Nanobody design against a cohesin domain-containing protein

Target, a cohesin domain-containing protein from Chloroflexota: MQGTHFTVSYHTAGNLAANHSFIFKVPFDCQLIGVSAAASNASSGILDVGYTGALEAYVLNMDVGDSSVAAILDEPGDFVDDNFPHIAALTNIICTLDYDGAGGTAASDFTLVLTFTEG

Starting nanobody, numbered sequentially along its chain: QVQLAESGGGLVQPGGSLRLSCSASGGHFKHLIMGWYRQAPGKQRELVASIGPRSHHKTNYADSVKGRFTISRDNVEKRVYLEMNNLKPEDTAVYYCNADESREDYWGQGTQVTVSS

Co-folded model of the target and the binder:
């Protein structure tokens, strides 16, 4: 039986001047089934999602969207191992934003939403 | 580890065309940000074009090549291409394929492009 769906979200206001990390734990086993990311501008921002010791284990090089269209990863093939990642309880989940793609246009007003199922 | 190999460089007259190819092995190719850089003698290496991962259509071009160069990728064959049209002498450089994985850059050995009469 599929568990409940829930989301974790983050927002960082303003023009970003440095890379950002967003870190959290989920206290039960879960599966990551969606990642949505957007800035208020057409930026060069790049998002990775993983855990301590493997920062891109789930998502590698996700382009962020803009004020017109948010980016979304929502199919198994969008994730590194071609499957929705199973994540054990208390895994130290880390989302890492390269705010400007190493010399590109910095992201502004960044929003991130991760969608999970319990189980 | 990602291994990259470029091909397709050569000598061409001004106004001519070339197609560069980069083959990749290792890593998670479809999730890599791929790109082409170039370096002329005595100059710093500069971005020519980049292309985002997966089925994403996000591409970036240096102003000096917009409208003349087109980057593309084939995720099945693990190849990246640079179609160069209307070549000018100032396009003369060694062209390098680049891949970005885990904030590490991987580079090929380069292929020489020379635009001269």
């Amino acid at each position: 039986m599929q568990g409940t769906h829930f989301t974790v979200s983050y927002h960082t206001a303003g023009n970003l001047a440095a890379n950002h990390s967003f870190i959290f734990k989920v206290p039960f086993d879960c599966q990551l089934i969606g990642v949505s990311a957007a800035a208020s501008n057409a930026s060069s921002g790049i998002l990775d999602v993983g855990y301590t010791g493997a920062l891109e284990a789930y998502v590698l090089n996700m382009d962020v969207g803009d004020s017109s269209v948010a980016a979304i990863l929502d199919e198994p093939g969008d994730f590194v191992d071609d499957n929705f990642p199973h994540i054990a309880a208390l895994t130290n989940i880390i989302c890492t934003l390269d705010y400007d793609g190493a010399g590109g246009t910095a992201a502004s007003d960044f929003t991130l939403v991760l969608t999970f199922t319990e189980g | 580890q990602v291994q990259l190999a470029e091909s397709g460089g050569g000598l061409v007259q001004p106004g001519g065309s070339l197609r560069l190819s980069c083959s990749a092995s290792g890593g998670h190719f479809k999730h890599l940000i791929m790109g082409w850089y170039r370096q002329a003698p005595g100059k710093q290496r500069e971005l020519v074009a980049s292309i985002g991962p997966r089925s994403h259509h996000k591409t970036n071009y240096a102003d000096s090549v917009k409208g003349r160069f087109t980057i593309s990728r084939d995720n099945v064959e693990k190849r990246v291409y640079l179609e160069m049209n209307n070549l000018k002498p100032e396009d003369t450089a060694v062209y390098y394929c680049n891949a970005d994985e885990s904030r590490e850059d991987y580079w090929g050995q380069g292929t020489q492009v020379t635009v001269s009469s």

All structures and shifts in binding described here are computed predictions, and none is confirmed by measurement.

1. For K58R, predicted binding stays about level with the baseline, which is the starting design. In CDR2, K58 hydrogen-bonds to the backbone of target S43 and rests against target D63. Arginine does the same and adds a salt bridge to D63, perhaps worth little where water competes for the charges. We keep K58.

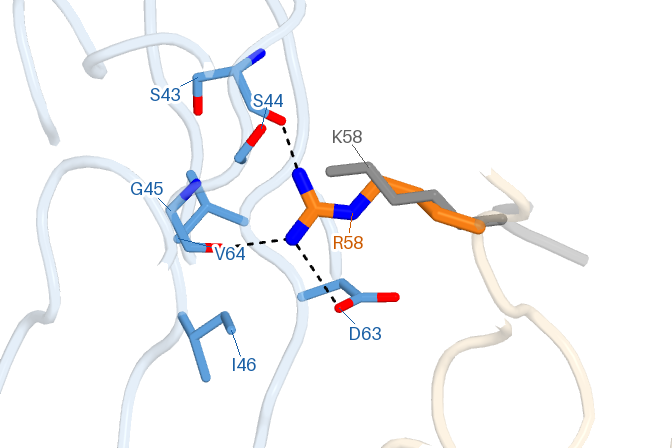
K58R near target S43, D63 and V64, with the old side chain gray, the new one orange and target residues blue. Here and below, any dashes link polar atoms that lie close in one sampled model; the discussion ignores those that don't recur across predictions.

2. Due to R54I, the modelled interaction is severely undermined. R54, in CDR2, hydrogen-bonds to the backbone of target L60 and N61 and lies against target D78. The mutant cannot be placed reliably on the target, plausibly because isoleucine lacks arginine's reach, charge and hydrogen-bond donors. R54 stays.

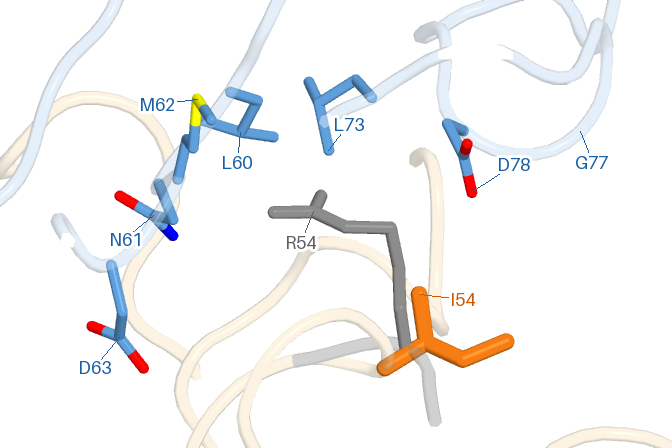
R54I with target L60, N61 and D78.

3. If we introduce P53H, we expect much looser binding. The compact ring of P53, in CDR2, packs against target N61, whereas the histidine mutant finds no dependable binding position. Proline may both fit this spot and hold the loop in shape for its neighbour R54, and we retain it.

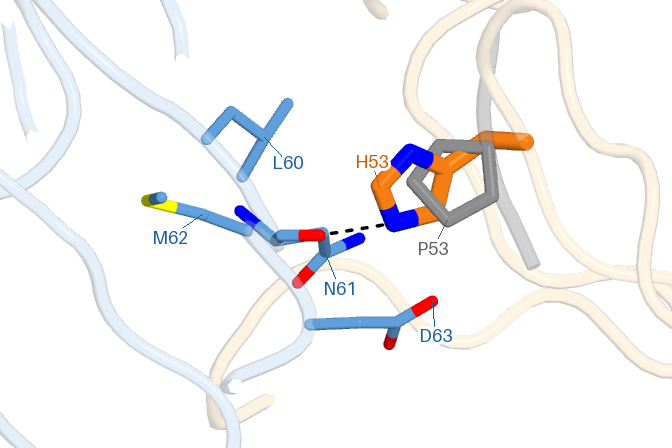
P53H beside target N61 and M62.

4. With H56R, predicted binding persists essentially unchanged. H56, in CDR2, has no lasting contact with the target, while arginine reaches the backbone of target I72. This hydrogen bond may only repay the cost of immobilizing a long side chain. The change is not adopted.

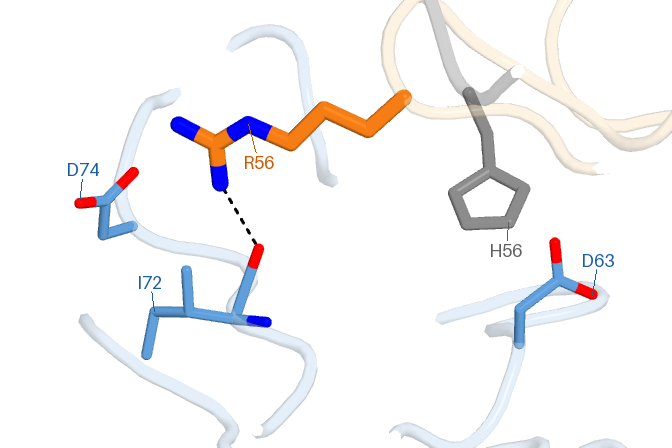
H56R near target D63, I72 and D74.

5. H56Q leaves the computed interaction largely undisturbed. Like histidine, glutamine makes no persistent contact with the target. Together with the arginine mutant, this suggests that binder position 56 is peripheral and accepts various polar residues. The baseline stands.

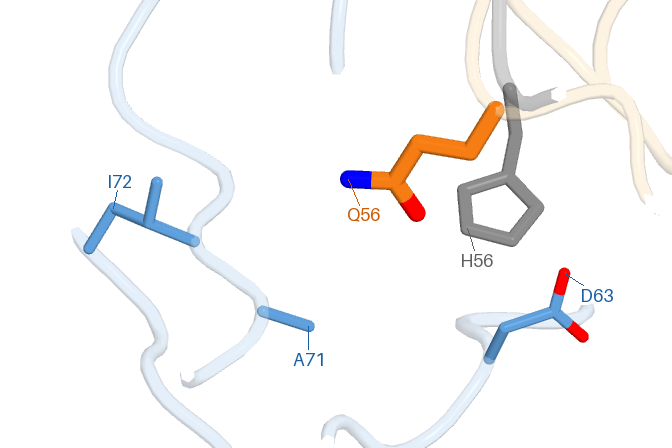
H56Q near target D63, A71 and I72.

6. If we introduce D100R, the prediction is tighter binding. D100, in CDR3, meets the target only through a backbone hydrogen bond to N61. Arginine preserves that bond, forms a salt bridge with target D98 and hydrogen-bonds to the backbone of target G101. Reversing the charge probably turns an unfavorable neighbour of D98 into a partner. This mutant becomes the baseline.

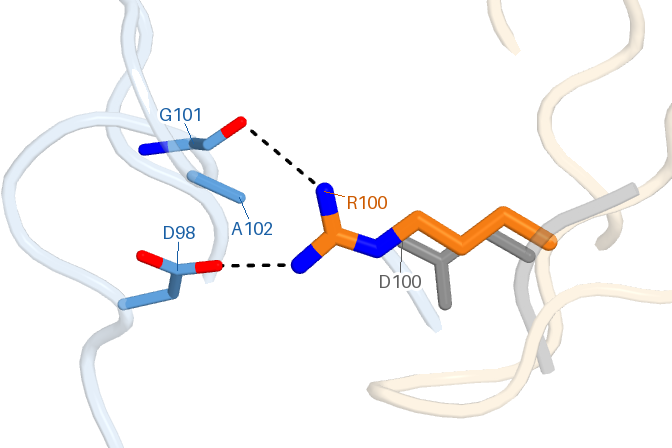
D100R with target D98, G101 and A102.

7. For G52P, predicted binding deteriorates. Glycine and proline at this CDR2 position both merely graze target D63, so the contacts do not explain the loss. A second proline directly before binder P53 may restrict the loop unfavorably. We keep G52.

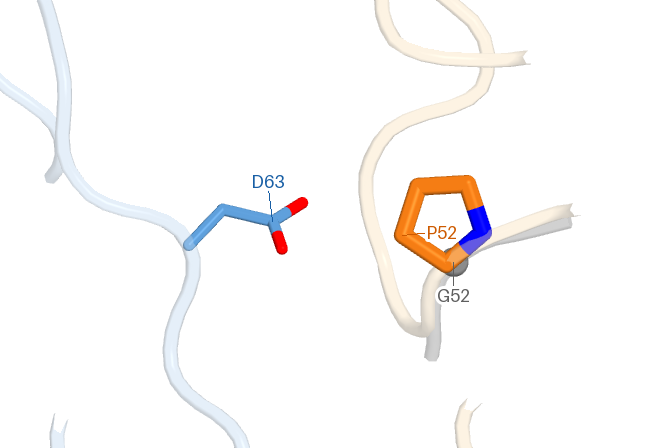
G52P beside target D63.

8. Due to K30D, the modelled interaction is greatly weakened. K30, in CDR1, forms a salt bridge with target D82 and a hydrogen bond to the backbone of target G77. With aspartate, no trustworthy arrangement of the complex emerges. Its carboxylate cannot donate that hydrogen bond and would likely repel D82, so K30 remains.

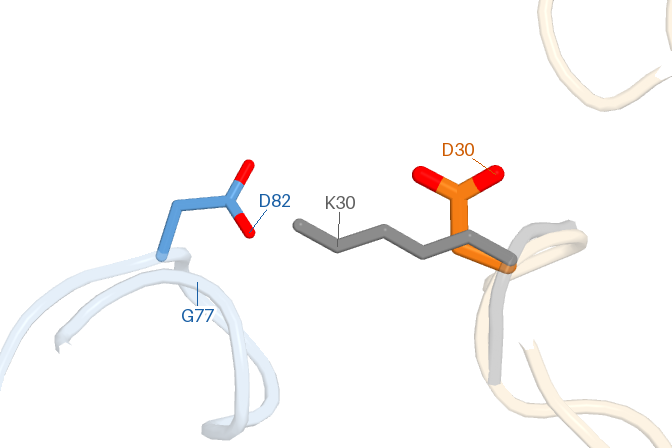
K30D with target G77 and D82.

9. If we introduce R54Y, we expect far looser binding. Tyrosine retains the hydrogen bond to the target L60 backbone and packs against target M62, L73 and D78, but loses arginine's bond to the N61 backbone. In CDR3, the backbone of binder S102 also loses its bond to target N61. Broader packing apparently cannot replace a positive group that engages both backbone sites. The mutant is discarded.

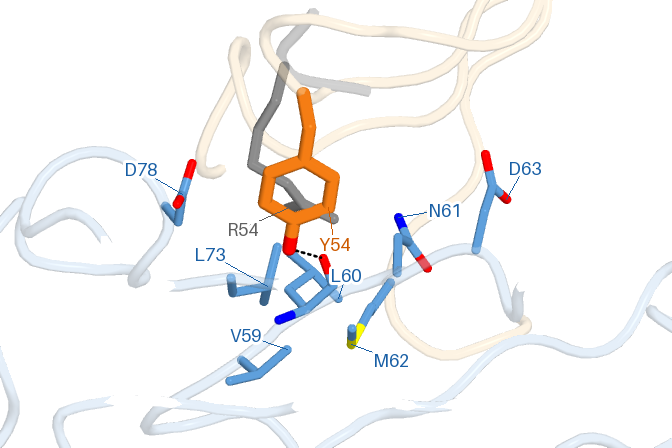
R54Y among target L60, N61, M62, L73 and D78.

10. With I33M, G52P and K58Y together, predicted binding deteriorates sharply. In the baseline, I33 of CDR1 packs against target I46 and N61, G52 skims target D63, and K58 touches D63 and now hydrogen-bonds to the target V64 backbone. The mutant's placement is too uncertain for us to read new contacts. G52P is unfavorable alone, but we cannot apportion this larger loss among the changes. None is kept.

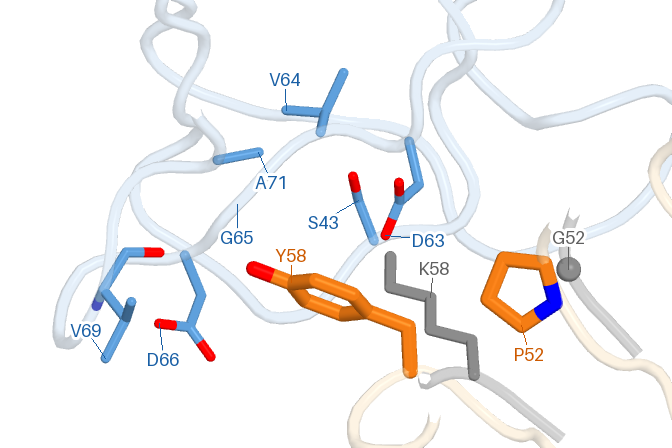
K58Y and G52P near target S43, D63 and V64.

11. K30H undermines the computed interaction. Histidine still hydrogen-bonds to the target G77 backbone, but the salt bridge with target D82 becomes an ordinary hydrogen bond. The order of lysine, then mostly neutral histidine, then negative aspartate suggests that positive charge matters here. K30 stays.

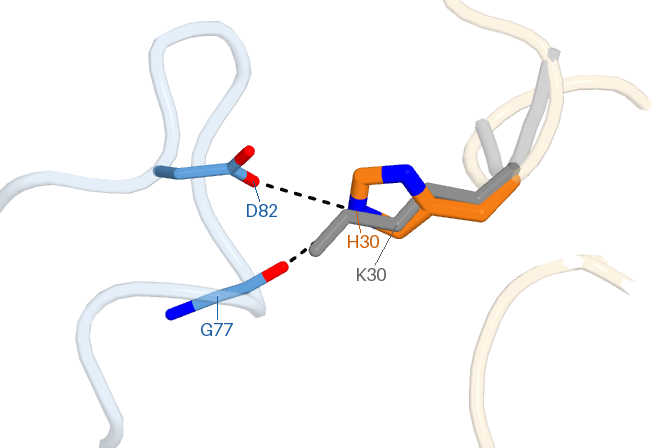
K30H with target G77 and D82.

12. If we introduce R54Q, the prediction is much looser binding. Glutamine sustains none of arginine's contacts with target L60, N61 and D78, so polarity alone seems insufficient. Isoleucine, tyrosine and glutamine all lack the long, positively charged donor that this site appears to need. We retain R54.

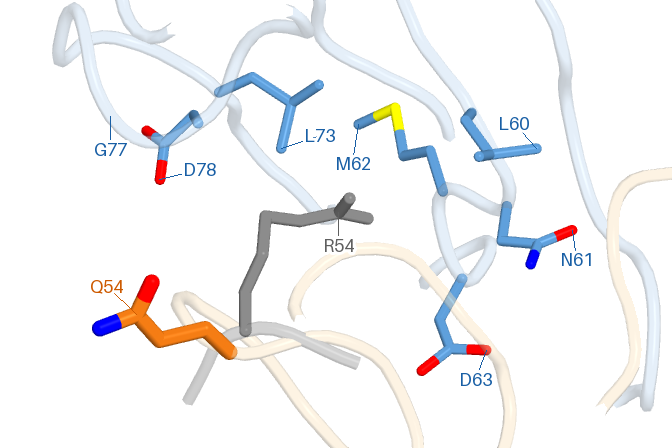
R54Q with target L60, N61 and D78.

13. For P53H, now made on the baseline carrying R100, predicted binding again falls steeply. Where proline sits against target N61, histidine leaves the complex without a well-defined model. The gain in CDR3 seemingly cannot offset disturbing CDR2, and P53 remains.

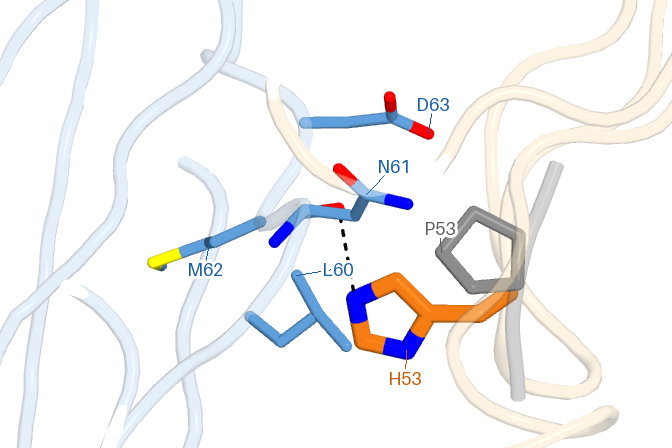
P53H beside target L60, N61 and M62.

14. Due to K30F, I33W and S102K together, the modelled interaction is badly undermined. In the baseline, K30 engages target G77 and D82, I33 packs against target I46 and N61, and S102 hydrogen-bonds to target D48 and, through its backbone, to N61. No credible docked arrangement is found for the mutant. Lost charge at 30 and added bulk at 33 and 102 are possible causes that we cannot separate. All are dropped.

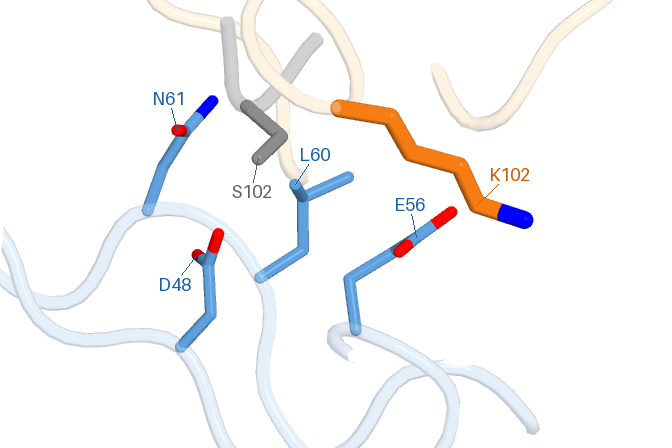
S102K near target D48, E56, L60 and N61, with the mutant laid onto the earlier design's pose.

15. If we introduce K58R, S102G and E104T together, we expect tighter binding. R58 hydrogen-bonds to the target S43 backbone, in place of lysine's contacts with target D63 and V64. G102 gives up serine's bond to target D48 but keeps the backbone bond to N61. At position 104 in CDR3, neither residue holds on to the target. These contacts do not account for the gain, although removing a negative charge may suit this acidic target. K58R alone makes little difference in the starting design, and no single change can be credited. The whole set enters the baseline.

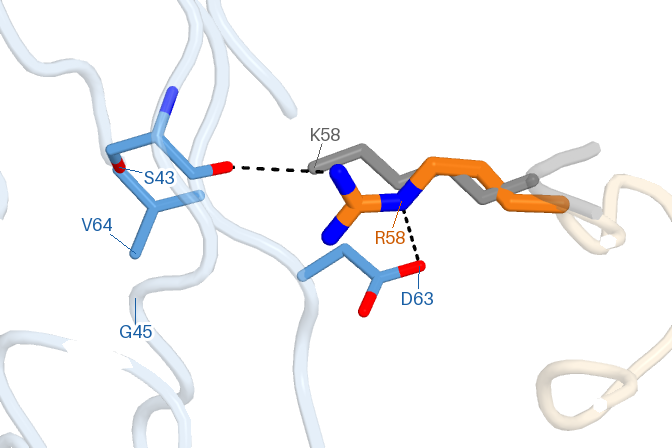
K58R with target S43, D63 and V64.

16. For E101Y, predicted binding improves. E101, in CDR3, packs against target L60, while tyrosine lies against both L60 and target E56. The ring likely offers the leucine more nonpolar surface while removing a like charge near E56. In CDR1, binder H28 also gains a hydrogen bond to the target V80 backbone. This mutant becomes the baseline.

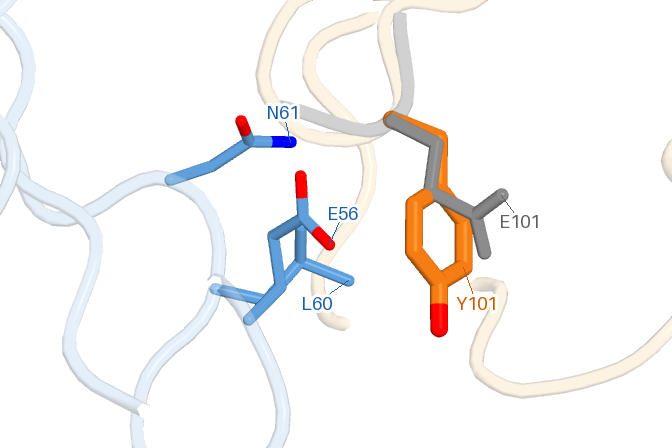
E101Y with target E56, L60 and N61.

17. Due to P53E, the computed interaction is weakened. Glutamate loses proline's packing against target N61 and makes no stable contact of its own. Binder R54 also loses its bond to the target N61 backbone, and binder R58 its bond to the target V64 backbone, which it makes in the current baseline. With the histidine mutants, this suggests that proline organizes CDR2 as a whole. We keep P53.

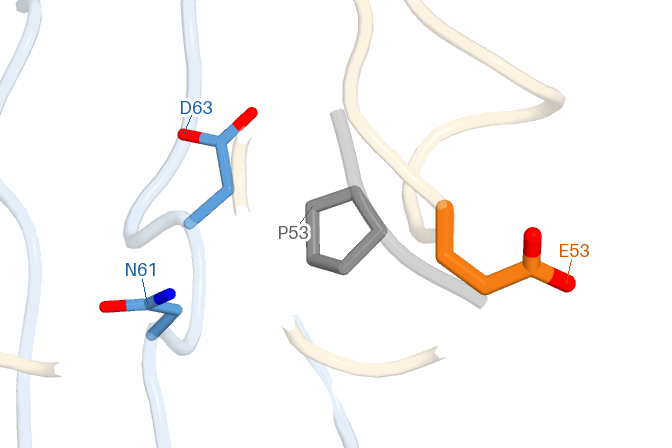
P53E near target N61 and D63.

The best design overall is mutant 16, which carries K58R, D100R, E101Y, S102G and E104T. It is predicted to bind far better than the starting design, and its interface is modelled with confidence.

Final nanobody: QVQLAESGGGLVQPGGSLRLSCSASGGHFKHLIMGWYRQAPGKQRELVASIGPRSHHRTNYADSVKGRFTISRDNVEKRVYLEMNNLKPEDTAVYYCNARYGRTDYWGQGTQVTVSS

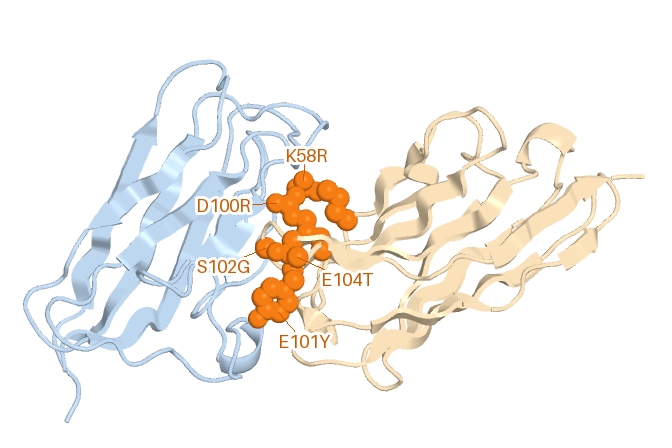
The final complex, with the target pale blue, the binder pale orange and side chains that differ from the start as orange spheres.

The predictions favor a binder that surrounds target L60 and N61 and meets nearby acidic residues with well-placed positive charges. In CDR1, they favor lysine at 30 for target G77 and D82. Binder H28 contacts target V80, H31 lies against target L60 and D78 to V80, and I33 covers target I46 and N61, though none of these is varied alone. In CDR2, they favor glycine at 52, proline at 53 and arginine at 54, which holds the backbone of target L60 and N61. Position 58 accepts lysine or arginine, and 56 tolerates the polar residues tried. In CDR3, they favor arginine at 100 for target D98 and tyrosine at 101 against target E56 and L60, with the backbone at 100 and 102 bonding to target N61. G102 and T104 are supported only as part of a set with R58.

The predictions argue against losing the positive charge at binder positions 30 and 54, replacing P53, putting proline at 52, and keeping acidic side chains at 100 and 101. They also show that an added contact need not bring a gain, particularly when it costs a hydrogen bond to target N61.